# Changing a minibinder against a TlpA family protein disulfide reductase

The target is a TlpA family protein disulfide reductase from Pseudoalteromonas.

Target sequence: MIKKVNHLIFASALLLNISGCSTVQADSQPPKNYETYITAGDNFKHRSFTDINGDKIELGDKRKLVILFATWCSDSQRTLQELKASPLINDPNLQIIAIGRNENNESMAKFNEEYQLPFALVSDPEREIYSQYANAGIPRLILLNERNQVVKTLIGEEPNSIDKVIWK

Starting minibinder sequence: QQFHFQHLNKKERKAMIKFLKDMLKFLFKLLKKLEKSGPGKNAKKIRMTKRMQKIIESMIEAVEAQ

This is the structural model for those sequences.
């Protein structure tokens, strides 16, 4: 009961504070001071991960797509759905790894009950992985070649970012 | 434009993030209901709900980036 009342009161205050007369923009956020700590040609900083099931995931000799995301983020949700629907998930020469920034194994597993992603899921509960590659902004798409070198990075804040996932 | 959360200590930031995530869960369920019950007749409510989601997401990003 108290939780429901607090949510309603807080939601009303949020709506009043941000509806229209404020300098805050919801549709088109101004550019943030996003920093990316890797660039094309760099060696990727990780060689393996432990997935949410406790299994070791080695970065092998295939091309890789590493996605840094958060379960609550609508851009992340859209990008993962577009990826799942894309031909990339059927490419036998591609390894896909999705890493949940500030997510634990429980929150990732709950998320995947709904999304049914057909690729490796890795938790990053303390932001230890994410912070080596960026300061802010999700989802982050990191394209690696067969030698674990960075080919390009993308920020998936726009629809159809998966169309730009090309290793050339 | 920046959100000002500089008055929050570590414990308060964690509590704020949890609250904002709970608000997103509520808004996600609301959005699903609105889209199921009539996306045309609920178009204004759907747009406002999506706008609120983006604002709350920006708040979470700002708090977590500290």
């Amino acid at each position: 009961m108290i939780k429901k009342v607090n949510h309603l009161i807080f939601a009303s205050a949020l709506l009043l504070n941000i509806s229209g007369c404020s300098t805050v923009q919801a549709d088109s956020q101004p550019p943030k001071n996003y920093e990316t700590y890797i660039t094309a040609g760099d060696n990727f900083k990780h060689r393996s991960f432990t997935d949410i099931n406790g299994d070791k995931i080695e970065l092998g000799d295939k091309r890789k797509l590493v996605i840094l995301f958060a379960t609550w983020c609508s851009d992340s949700q859209r990008t993962l759905q577009e990826l799942k629907a894309s031909p990339l998930i059927n490419d036998p020469n591609l390894q896909i790894i999705a890493i949940g920034r500030n997510e634990n194994n429980e929150s990732m597993a709950k998320f995947n009950e709904e999304y049914q992603l057909p690729f490796a899921l890795v938790s990053d509960p303390e932001r230890e992985i994410y912070s080596q590659y960026a300061n802010a902004g999700i989802p982050r798409l990191i394209l690696l070649n067969e030698r674990n070198q960075v080919v390009k990075t993308l920020i998936g804040e726009e629809p159809n970012s998966i169309d730009k996932v090309i290793w050339k | 434009q920046q959100f000002h959360f500089q008055h929050l200590n570590k414990k308060e930031r964690k509590a704020m993030i949890k609250f904002l995530k709970d608000m997103l869960k509520f808004l996600f369920k609301l959005l699903k209901k609105l889209e199921k019950s009539g996306p045309g007749k609920n178009a204004k409510k759907i747009r406002m709900t999506k706008r609120m989601q983006k604002i709350i997401e920006s708040m979470i990003e700002a708090v977590e980036a500290q």

Every structure and every gain or loss in binding described here is a prediction, not a measurement.

## E64G

E64G ranks lower than the starting design. The binder's Glu64, in the loop after helix 2, forms salt bridges with the target's Arg101 and Arg127 and rests against its Asn102. Glycine only grazes Arg127, the binder shifts, and its Met52 leaves target Ile18. Losing the side chain that reaches this polar patch is the likely cost, and the change is dropped.

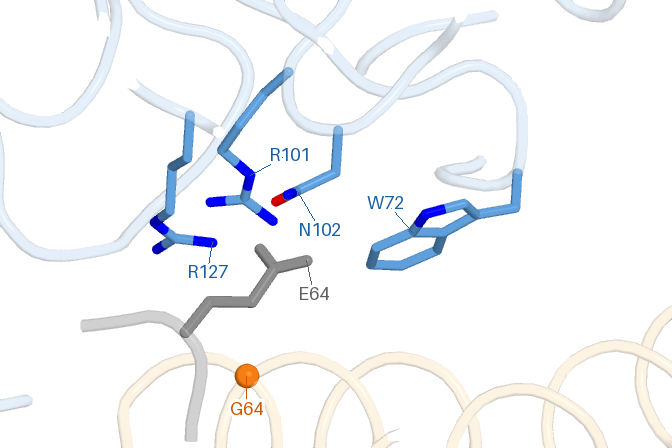
E64G beside target Arg101, Asn102 and Arg127, with the old side chain in gray, the new one in orange and target residues in blue. Throughout, dashed lines are the polar contacts of just the one model drawn; some don't hold up in repeat predictions, and the text doesn't count them.

## K54A

The K54A mutant scores below the starting design. On binder helix 2, Lys54 hydrogen-bonds to the target's Ser74 and pairs with its Asp75, though it also lies near the positive Arg78. Alanine makes no lasting contact, the pose moves, and binder Met52 again loses target Ile18. The lysine's favorable interactions apparently outweigh any repulsion, and it stays.

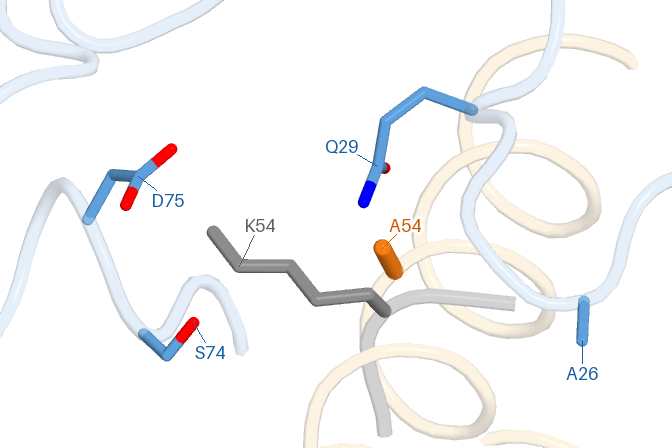
K54A with the target's Ser74 and Asp75.

## Q2V

Q2V ranks about level with the starting design. Neither glutamine nor valine holds a contact with the target from this spot in the binder's N-terminal loop, which probably explains the indifference even though the pose moves. The change is not kept.

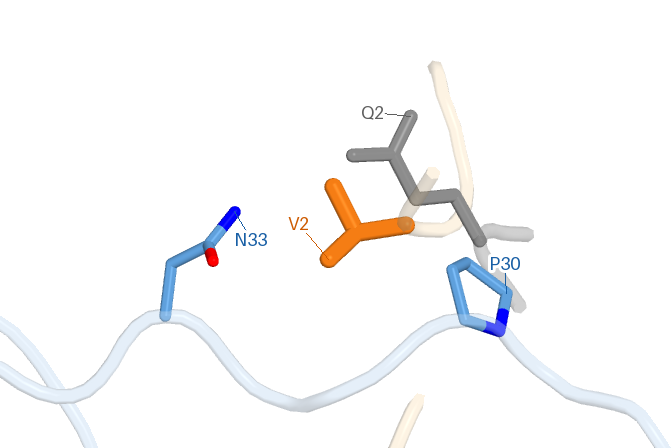
Q2V with target Pro30 and Asn33.

## E57V

With E57V, the design is expected to be a far weaker binder than the start. Glu57, on binder helix 2, lies against the target's Trp72, Cys73 and Ser74 and hydrogen-bonds to both the backbone and the side chain of that serine. The mutant cannot be placed reliably on the target. A short, nonpolar valine side chain cannot accept those bonds, which suggests that they anchor the binder. Glu57 stays.

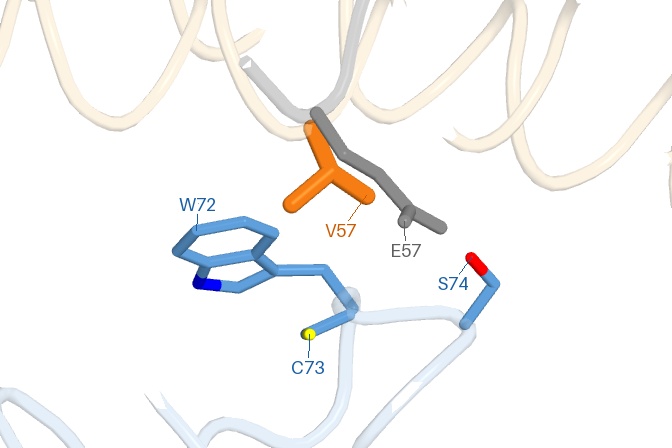
E57V at target Trp72, Cys73 and Ser74.

## E64Q

E64Q ranks higher than the start and becomes the best design so far. The binder gives up its salt bridges from position 64 to target Arg101 and Arg127, but glutamine hydrogen-bonds to Arg101 and still rests on the neighboring Asn102. Set beside the glycine mutant, this suggests that a polar side chain of this length matters more than its charge. Binder Met52 loses target Ile18 here too, so that contact seems dispensable.

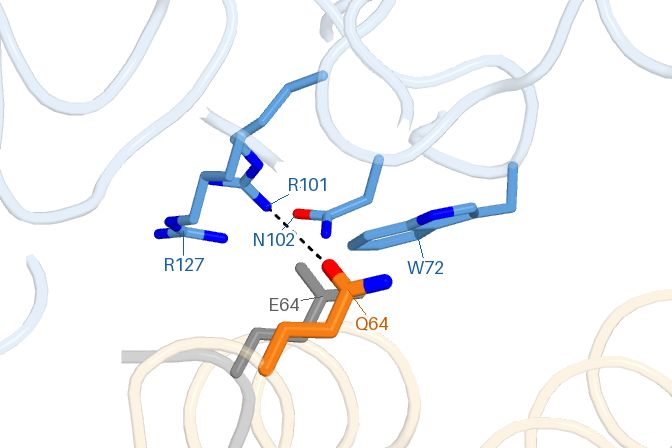
E64Q among the target's Arg101, Asn102 and Arg127.

## F28H

Added to the E64Q design, F28H leaves the ranking essentially unchanged. Phe28, on binder helix 1, only brushes target Glu114, and histidine is similarly loose against target Gln77 and Glu114. The binder shifts and its Ile55 leaves target Ile18. Neither ring seems to contribute much in this setting, and the mutant is set aside.

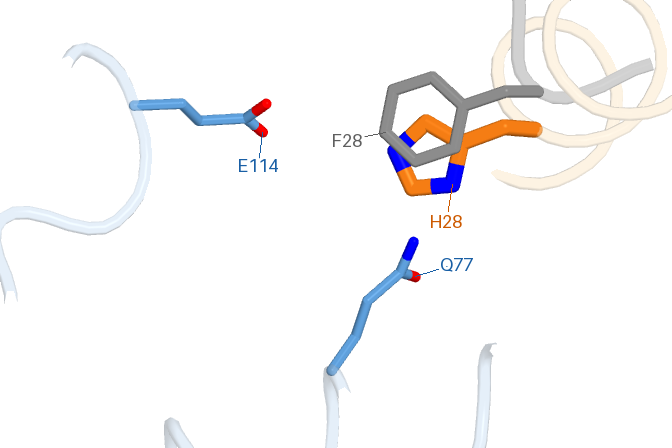
F28H near target Gln77 and Glu114.

## F19M+F28H+I60V+A65P

F19M+F28H+I60V+A65P scores above the E64Q design. On binder helix 1, Met19 keeps the phenylalanine's contact with target Phe10 and adds target His7, while His28 now hydrogen-bonds to target Glu114. The binder's Val60 sits on target Trp72 as isoleucine did, and its Pro65 skims target Asn102 as well as the Arg127 that alanine grazed.

The pose adjusts too. Binder Ile55 moves from target Ile18 to Leu15, and binder Gln66 gains a hydrogen bond to target Arg127, while the binder's Glu57 and Glu61 stop packing against target Ser74 and Ala136, respectively. No single change can take the credit. All four are carried forward with E64Q as the best design so far.

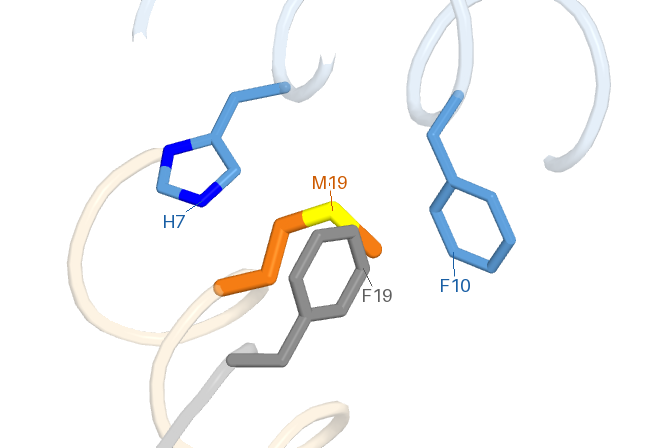
F19M against the target's His7 and Phe10.

## F5Y+D22P+I56F+Q64N

F5Y+D22P+I56F+Q64N ranks far lower than the best design so far. Binder position 5 stays off the target. Pro22 loses the aspartate's contact with target His7, Phe56 loses the isoleucine's contact with target Leu15, and Asn64 hydrogen-bonds to target Asn102 where glutamine packed against it.

In the altered pose, binder Glu57 and Glu61 gain contacts with target Ser74 and Gly137, but binder Phe3, Met19 and Met23 come away from target Ile18, Phe10 and Ala11. A proline distorting helix 1 is a plausible cause, though it is not tested alone.

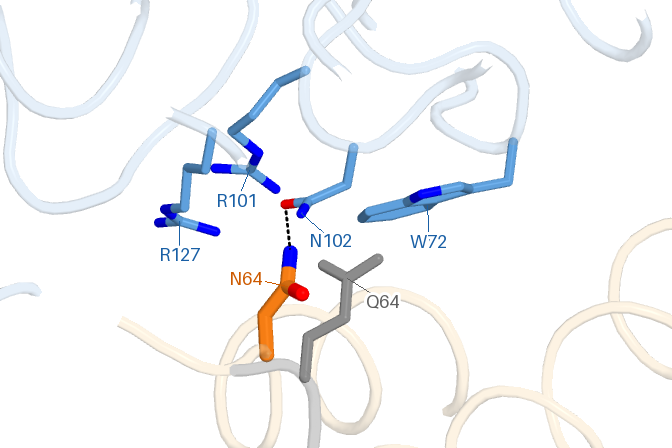
Q64N with target Arg101, Asn102 and Arg127.

## E61D

E61D scores about the same as the best design so far and is not adopted. Aspartate preserves the salt bridge from binder helix 2 to target Arg101, although the binder shifts and its Phe3 and Ile55 leave target Ile18 and Leu15. A shorter side chain seems acceptable here when the charge is retained.

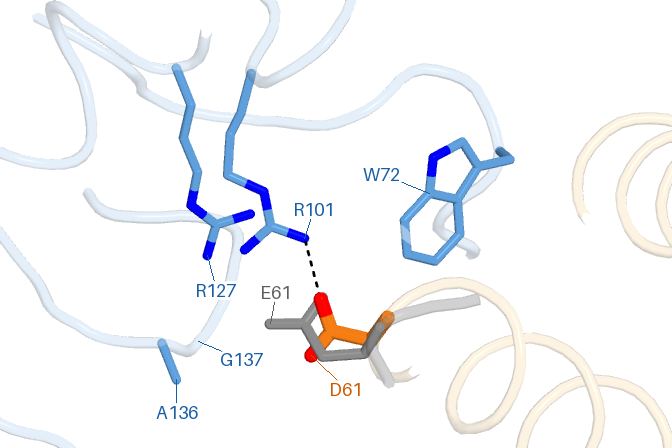
E61D with the target's Arg101, Ala136 and Gly137.

## E61F

The E61F mutant is expected to be a much weaker binder than the best design so far. It replaces the acidic partner of target Arg101 with a bulky, uncharged ring, and no trustworthy complex emerges. Since aspartate is tolerated, the lost charge is a likely cause, though the ring may also fit poorly.

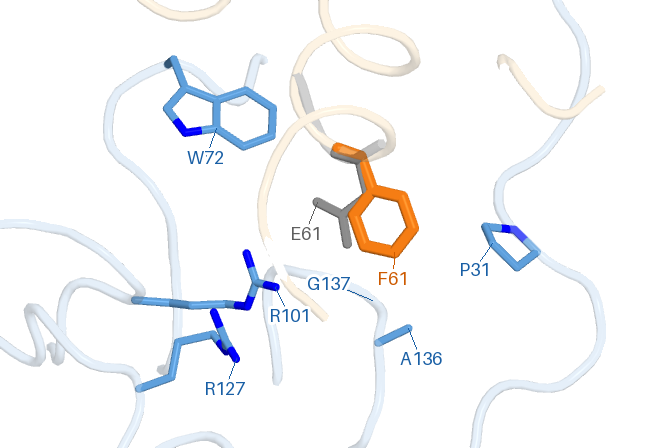
E61F with target Trp72, Arg101 and Arg127.

## M19G+L24F+Q53T+K54A

M19G+L24F+Q53T+K54A scores far below the best design so far. Beforehand, binder Met19 lies on target His7 and Phe10, binder Leu24 lies on target Trp72, and binder Gln53 and Lys54 respectively graze target Ser74 and pair with target Asp75. The mutant has no dependable pose from which to read new contacts. K54A already hurt the starting design, and a helix-weakening glycine or a larger ring beside the tryptophan could add to the damage.

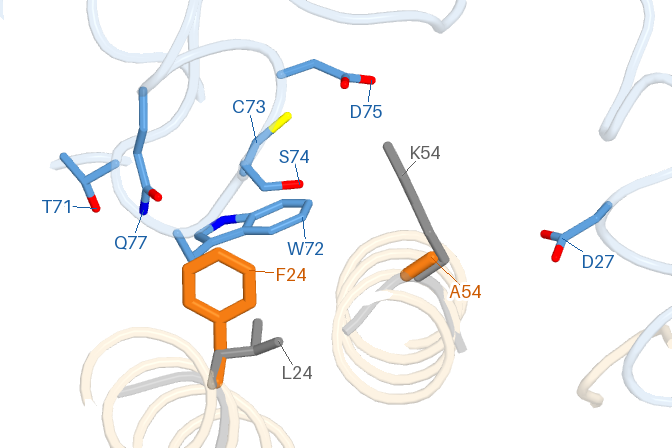
L24F and K54A near target Trp72, Ser74 and Asp75, with the mutant laid onto the earlier design's pose.

## Q1L+K21W+Q53N+M59V

Q1L+K21W+Q53N+M59V ranks much lower than the best design so far. Binder Leu1 finds target Ile18, where glutamine had no stable partner. Trp21 lies on target Trp72 as lysine did, and position 53 still just skims target Ser74. Val59, however, hardly reaches target Leu14, whereas methionine covered both it and Leu15. The binder also shifts, taking its Phe3 and Ile55 off target Ile18 and Leu15. Thinner packing on these hydrophobic residues may explain the fall, but the four changes cannot be separated.

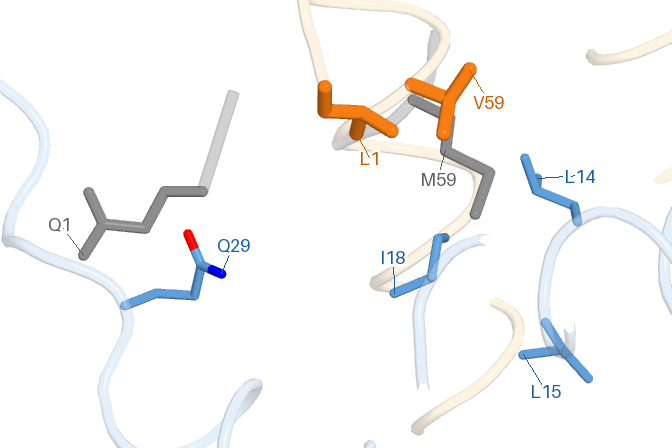
M59V and Q1L with target Leu14, Leu15 and Ile18.

## M19F

Restoring phenylalanine with M19F gives a mutant that ranks on a par with the best design so far. Binder Phe19 does not hold methionine's contacts with target His7 and Phe10, and binder Ile55 slips off target Leu15 as the pose moves. Met19 is retained, but it seems unlikely to account by itself for the gain of the mutant that introduced it.

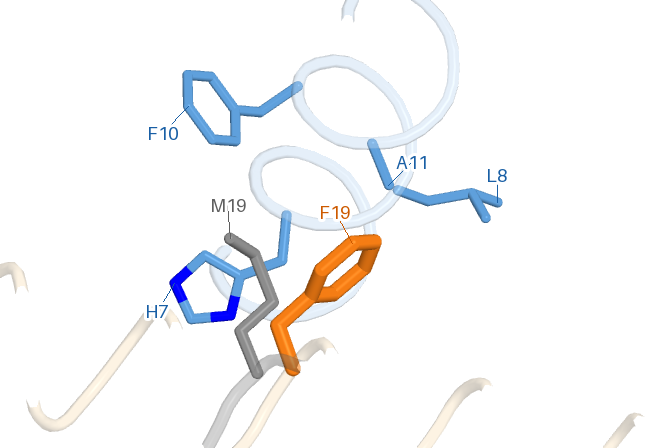
M19F with the target's His7, Phe10 and Ala11.

## L24P+P39A+R47A+I55T

L24P+P39A+R47A+I55T is expected to be a far weaker binder than the best design so far. Binder positions 39 and 47 have no stable target contact before or after. Pro24 keeps only a trace of leucine's packing on target Trp72, and Thr55 meets target Ile18 instead of Leu15. As the binder moves, its Met23 gains target Leu15 and its Phe3 loses target Ile18. Proline within helix 1 and a polar threonine facing hydrophobic residues are both reasonable suspects.

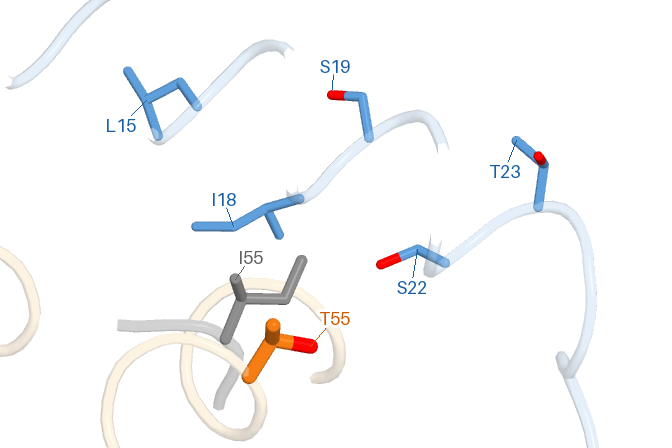
I55T beside target Leu15 and Ile18.

## K18A+H28F+K36A+P65Q

The K18A+H28F+K36A+P65Q mutant scores far below the best design so far. Binder positions 18 and 36 do not engage the target as either lysine or alanine. Phe28 loses histidine's hydrogen bond to target Glu114 and merely brushes that residue and Gln77. Binder Gln65 trades proline's light contacts for a hydrogen bond to the backbone of target Asn135, while binder Gln66 loses its bond to target Arg127. The lost bonds may matter, as may the reduced positive charge, but the contacts do not clearly explain so large a drop.

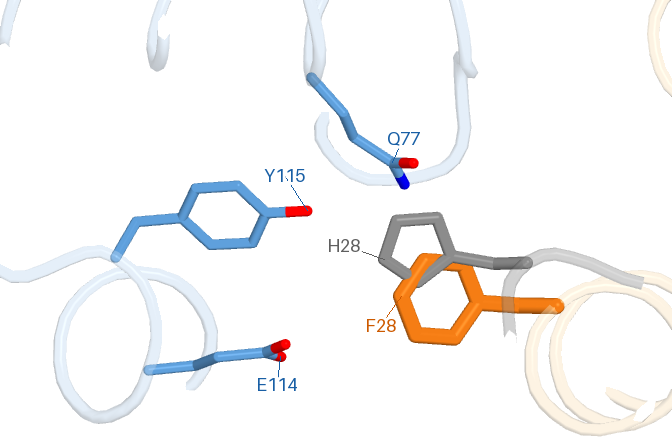
H28F with target Gln77, Glu114 and Tyr115.

## Q1T+M23I+Q53T+E57T

Against the best design so far, Q1T+M23I+Q53T+E57T ranks far lower. Of the binder residues replaced, Gln1 has no regular partner, Met23 rests on target Ala11, Gln53 grazes target Ser74, and Glu57 hydrogen-bonds to that serine while lying on target Trp72 and Cys73. The mutant cannot be positioned with confidence. This echoes E57V and points to the loss of glutamate, although the other changes may contribute.

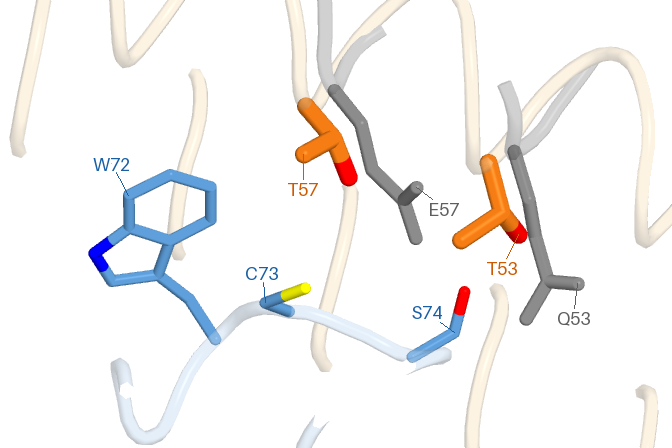
E57T and Q53T at target Trp72, Cys73 and Ser74.

## M19L+K32R+Q53K+E57T

M19L+K32R+Q53K+E57T is expected to be a much weaker binder than the best design so far. Its placement is again uncertain. In principle, leucine could replace binder Met19 against target His7 and Phe10, and arginine could keep binder Lys32's salt bridge to target Glu114. Binder Gln53 has little contact to lose. Suspicion therefore falls mainly on E57T, since threonine is probably too short to reproduce glutamate's bonds to target Ser74.

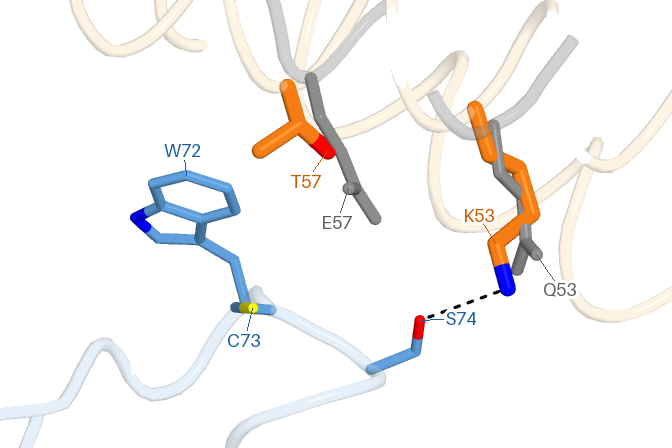
E57T and Q53K with the target's Trp72, Cys73 and Ser74.

## F3N

F3N scores roughly level with the best design so far and is not kept. Phe3, in the binder's N-terminal loop, rests on target Ile18, whereas asparagine makes no persistent contact. This piece of hydrophobic packing appears to add little, so its loss is a poor explanation for the drops in earlier mutants.

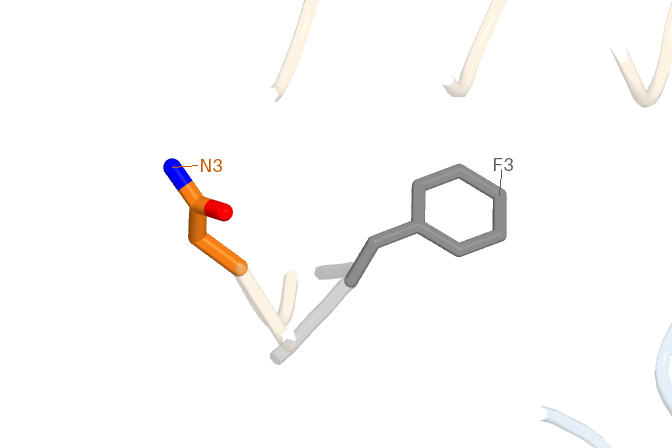
F3N with the old binder laid onto the new pose and no target residue near enough to draw.

## F5Q+M19F+H28F+I56T

F5Q+M19F+H28F+I56T ranks lower than the best design so far. Binder position 5 remains unengaged, Phe19 loses the contacts with target His7 and Phe10, and Phe28 exchanges the hydrogen bond to target Glu114 for a glancing touch on Gln77. Binder Thr56 leaves target Leu15, and in the shifted pose binder Met23 leaves target Ala11. Because M19F alone makes little difference, positions 28 and 56 are the likelier causes.

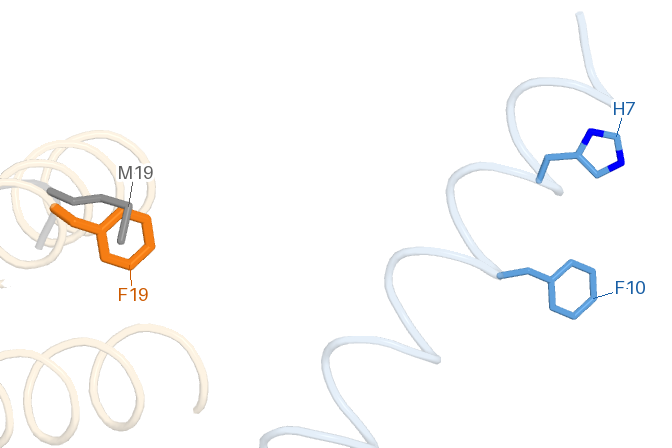
M19F with target His7 and Phe10.

## The final design

The best design overall is F19M+F28H+I60V+E64Q+A65P. It ranks far higher than the start, and its interface is predicted with confidence.

Final sequence: QQFHFQHLNKKERKAMIKMLKDMLKFLHKLLKKLEKSGPGKNAKKIRMTKRMQKIIESMVEAVQPQ

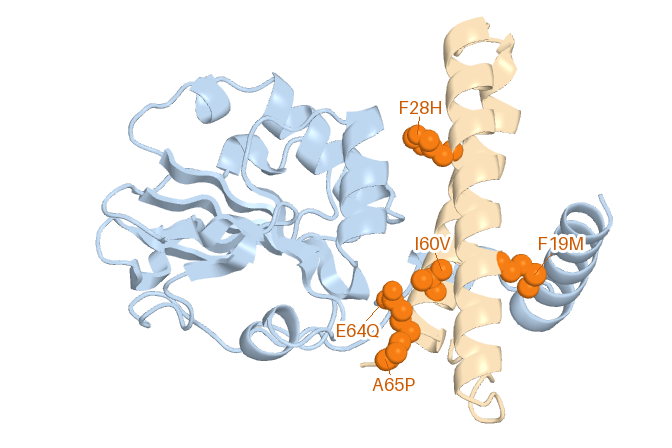
The whole final complex, with the target in pale blue, the binder in pale orange and side chains that differ from the start as orange spheres.

## What this target wants from a binder

The predictions most clearly favor a set of polar anchors on binder helix 2: glutamate at 57 to hydrogen-bond with target Ser74, glutamate or aspartate at 61 to pair with target Arg101, and lysine at 54 opposite target Asp75. Just beyond the helix, beside target Asn102, they prefer glutamine at 64 to glutamate, and either to glycine.

They also appear to favor hydrophobic packing, though this evidence comes from combined changes. Binder Met23, Ile55, Ile56 and Met59 cover the target's Ala11, Leu14 and Leu15, while binder Lys21, Leu24 and Val60 lie against its Trp72. At target Glu114, the favored design offers a hydrogen bond from His28 and a salt bridge from Lys32, although the histidine brings no gain alone. Binder positions 2, 3 and 19 tolerate the single changes tried.

The predictions disfavor replacing the binder's Glu57, putting an aromatic ring at 61, and cutting back the side chains at 54 or 64. Less certainly, they argue against proline within helix 1 and against smaller or polar residues facing the target's Leu14 and Leu15.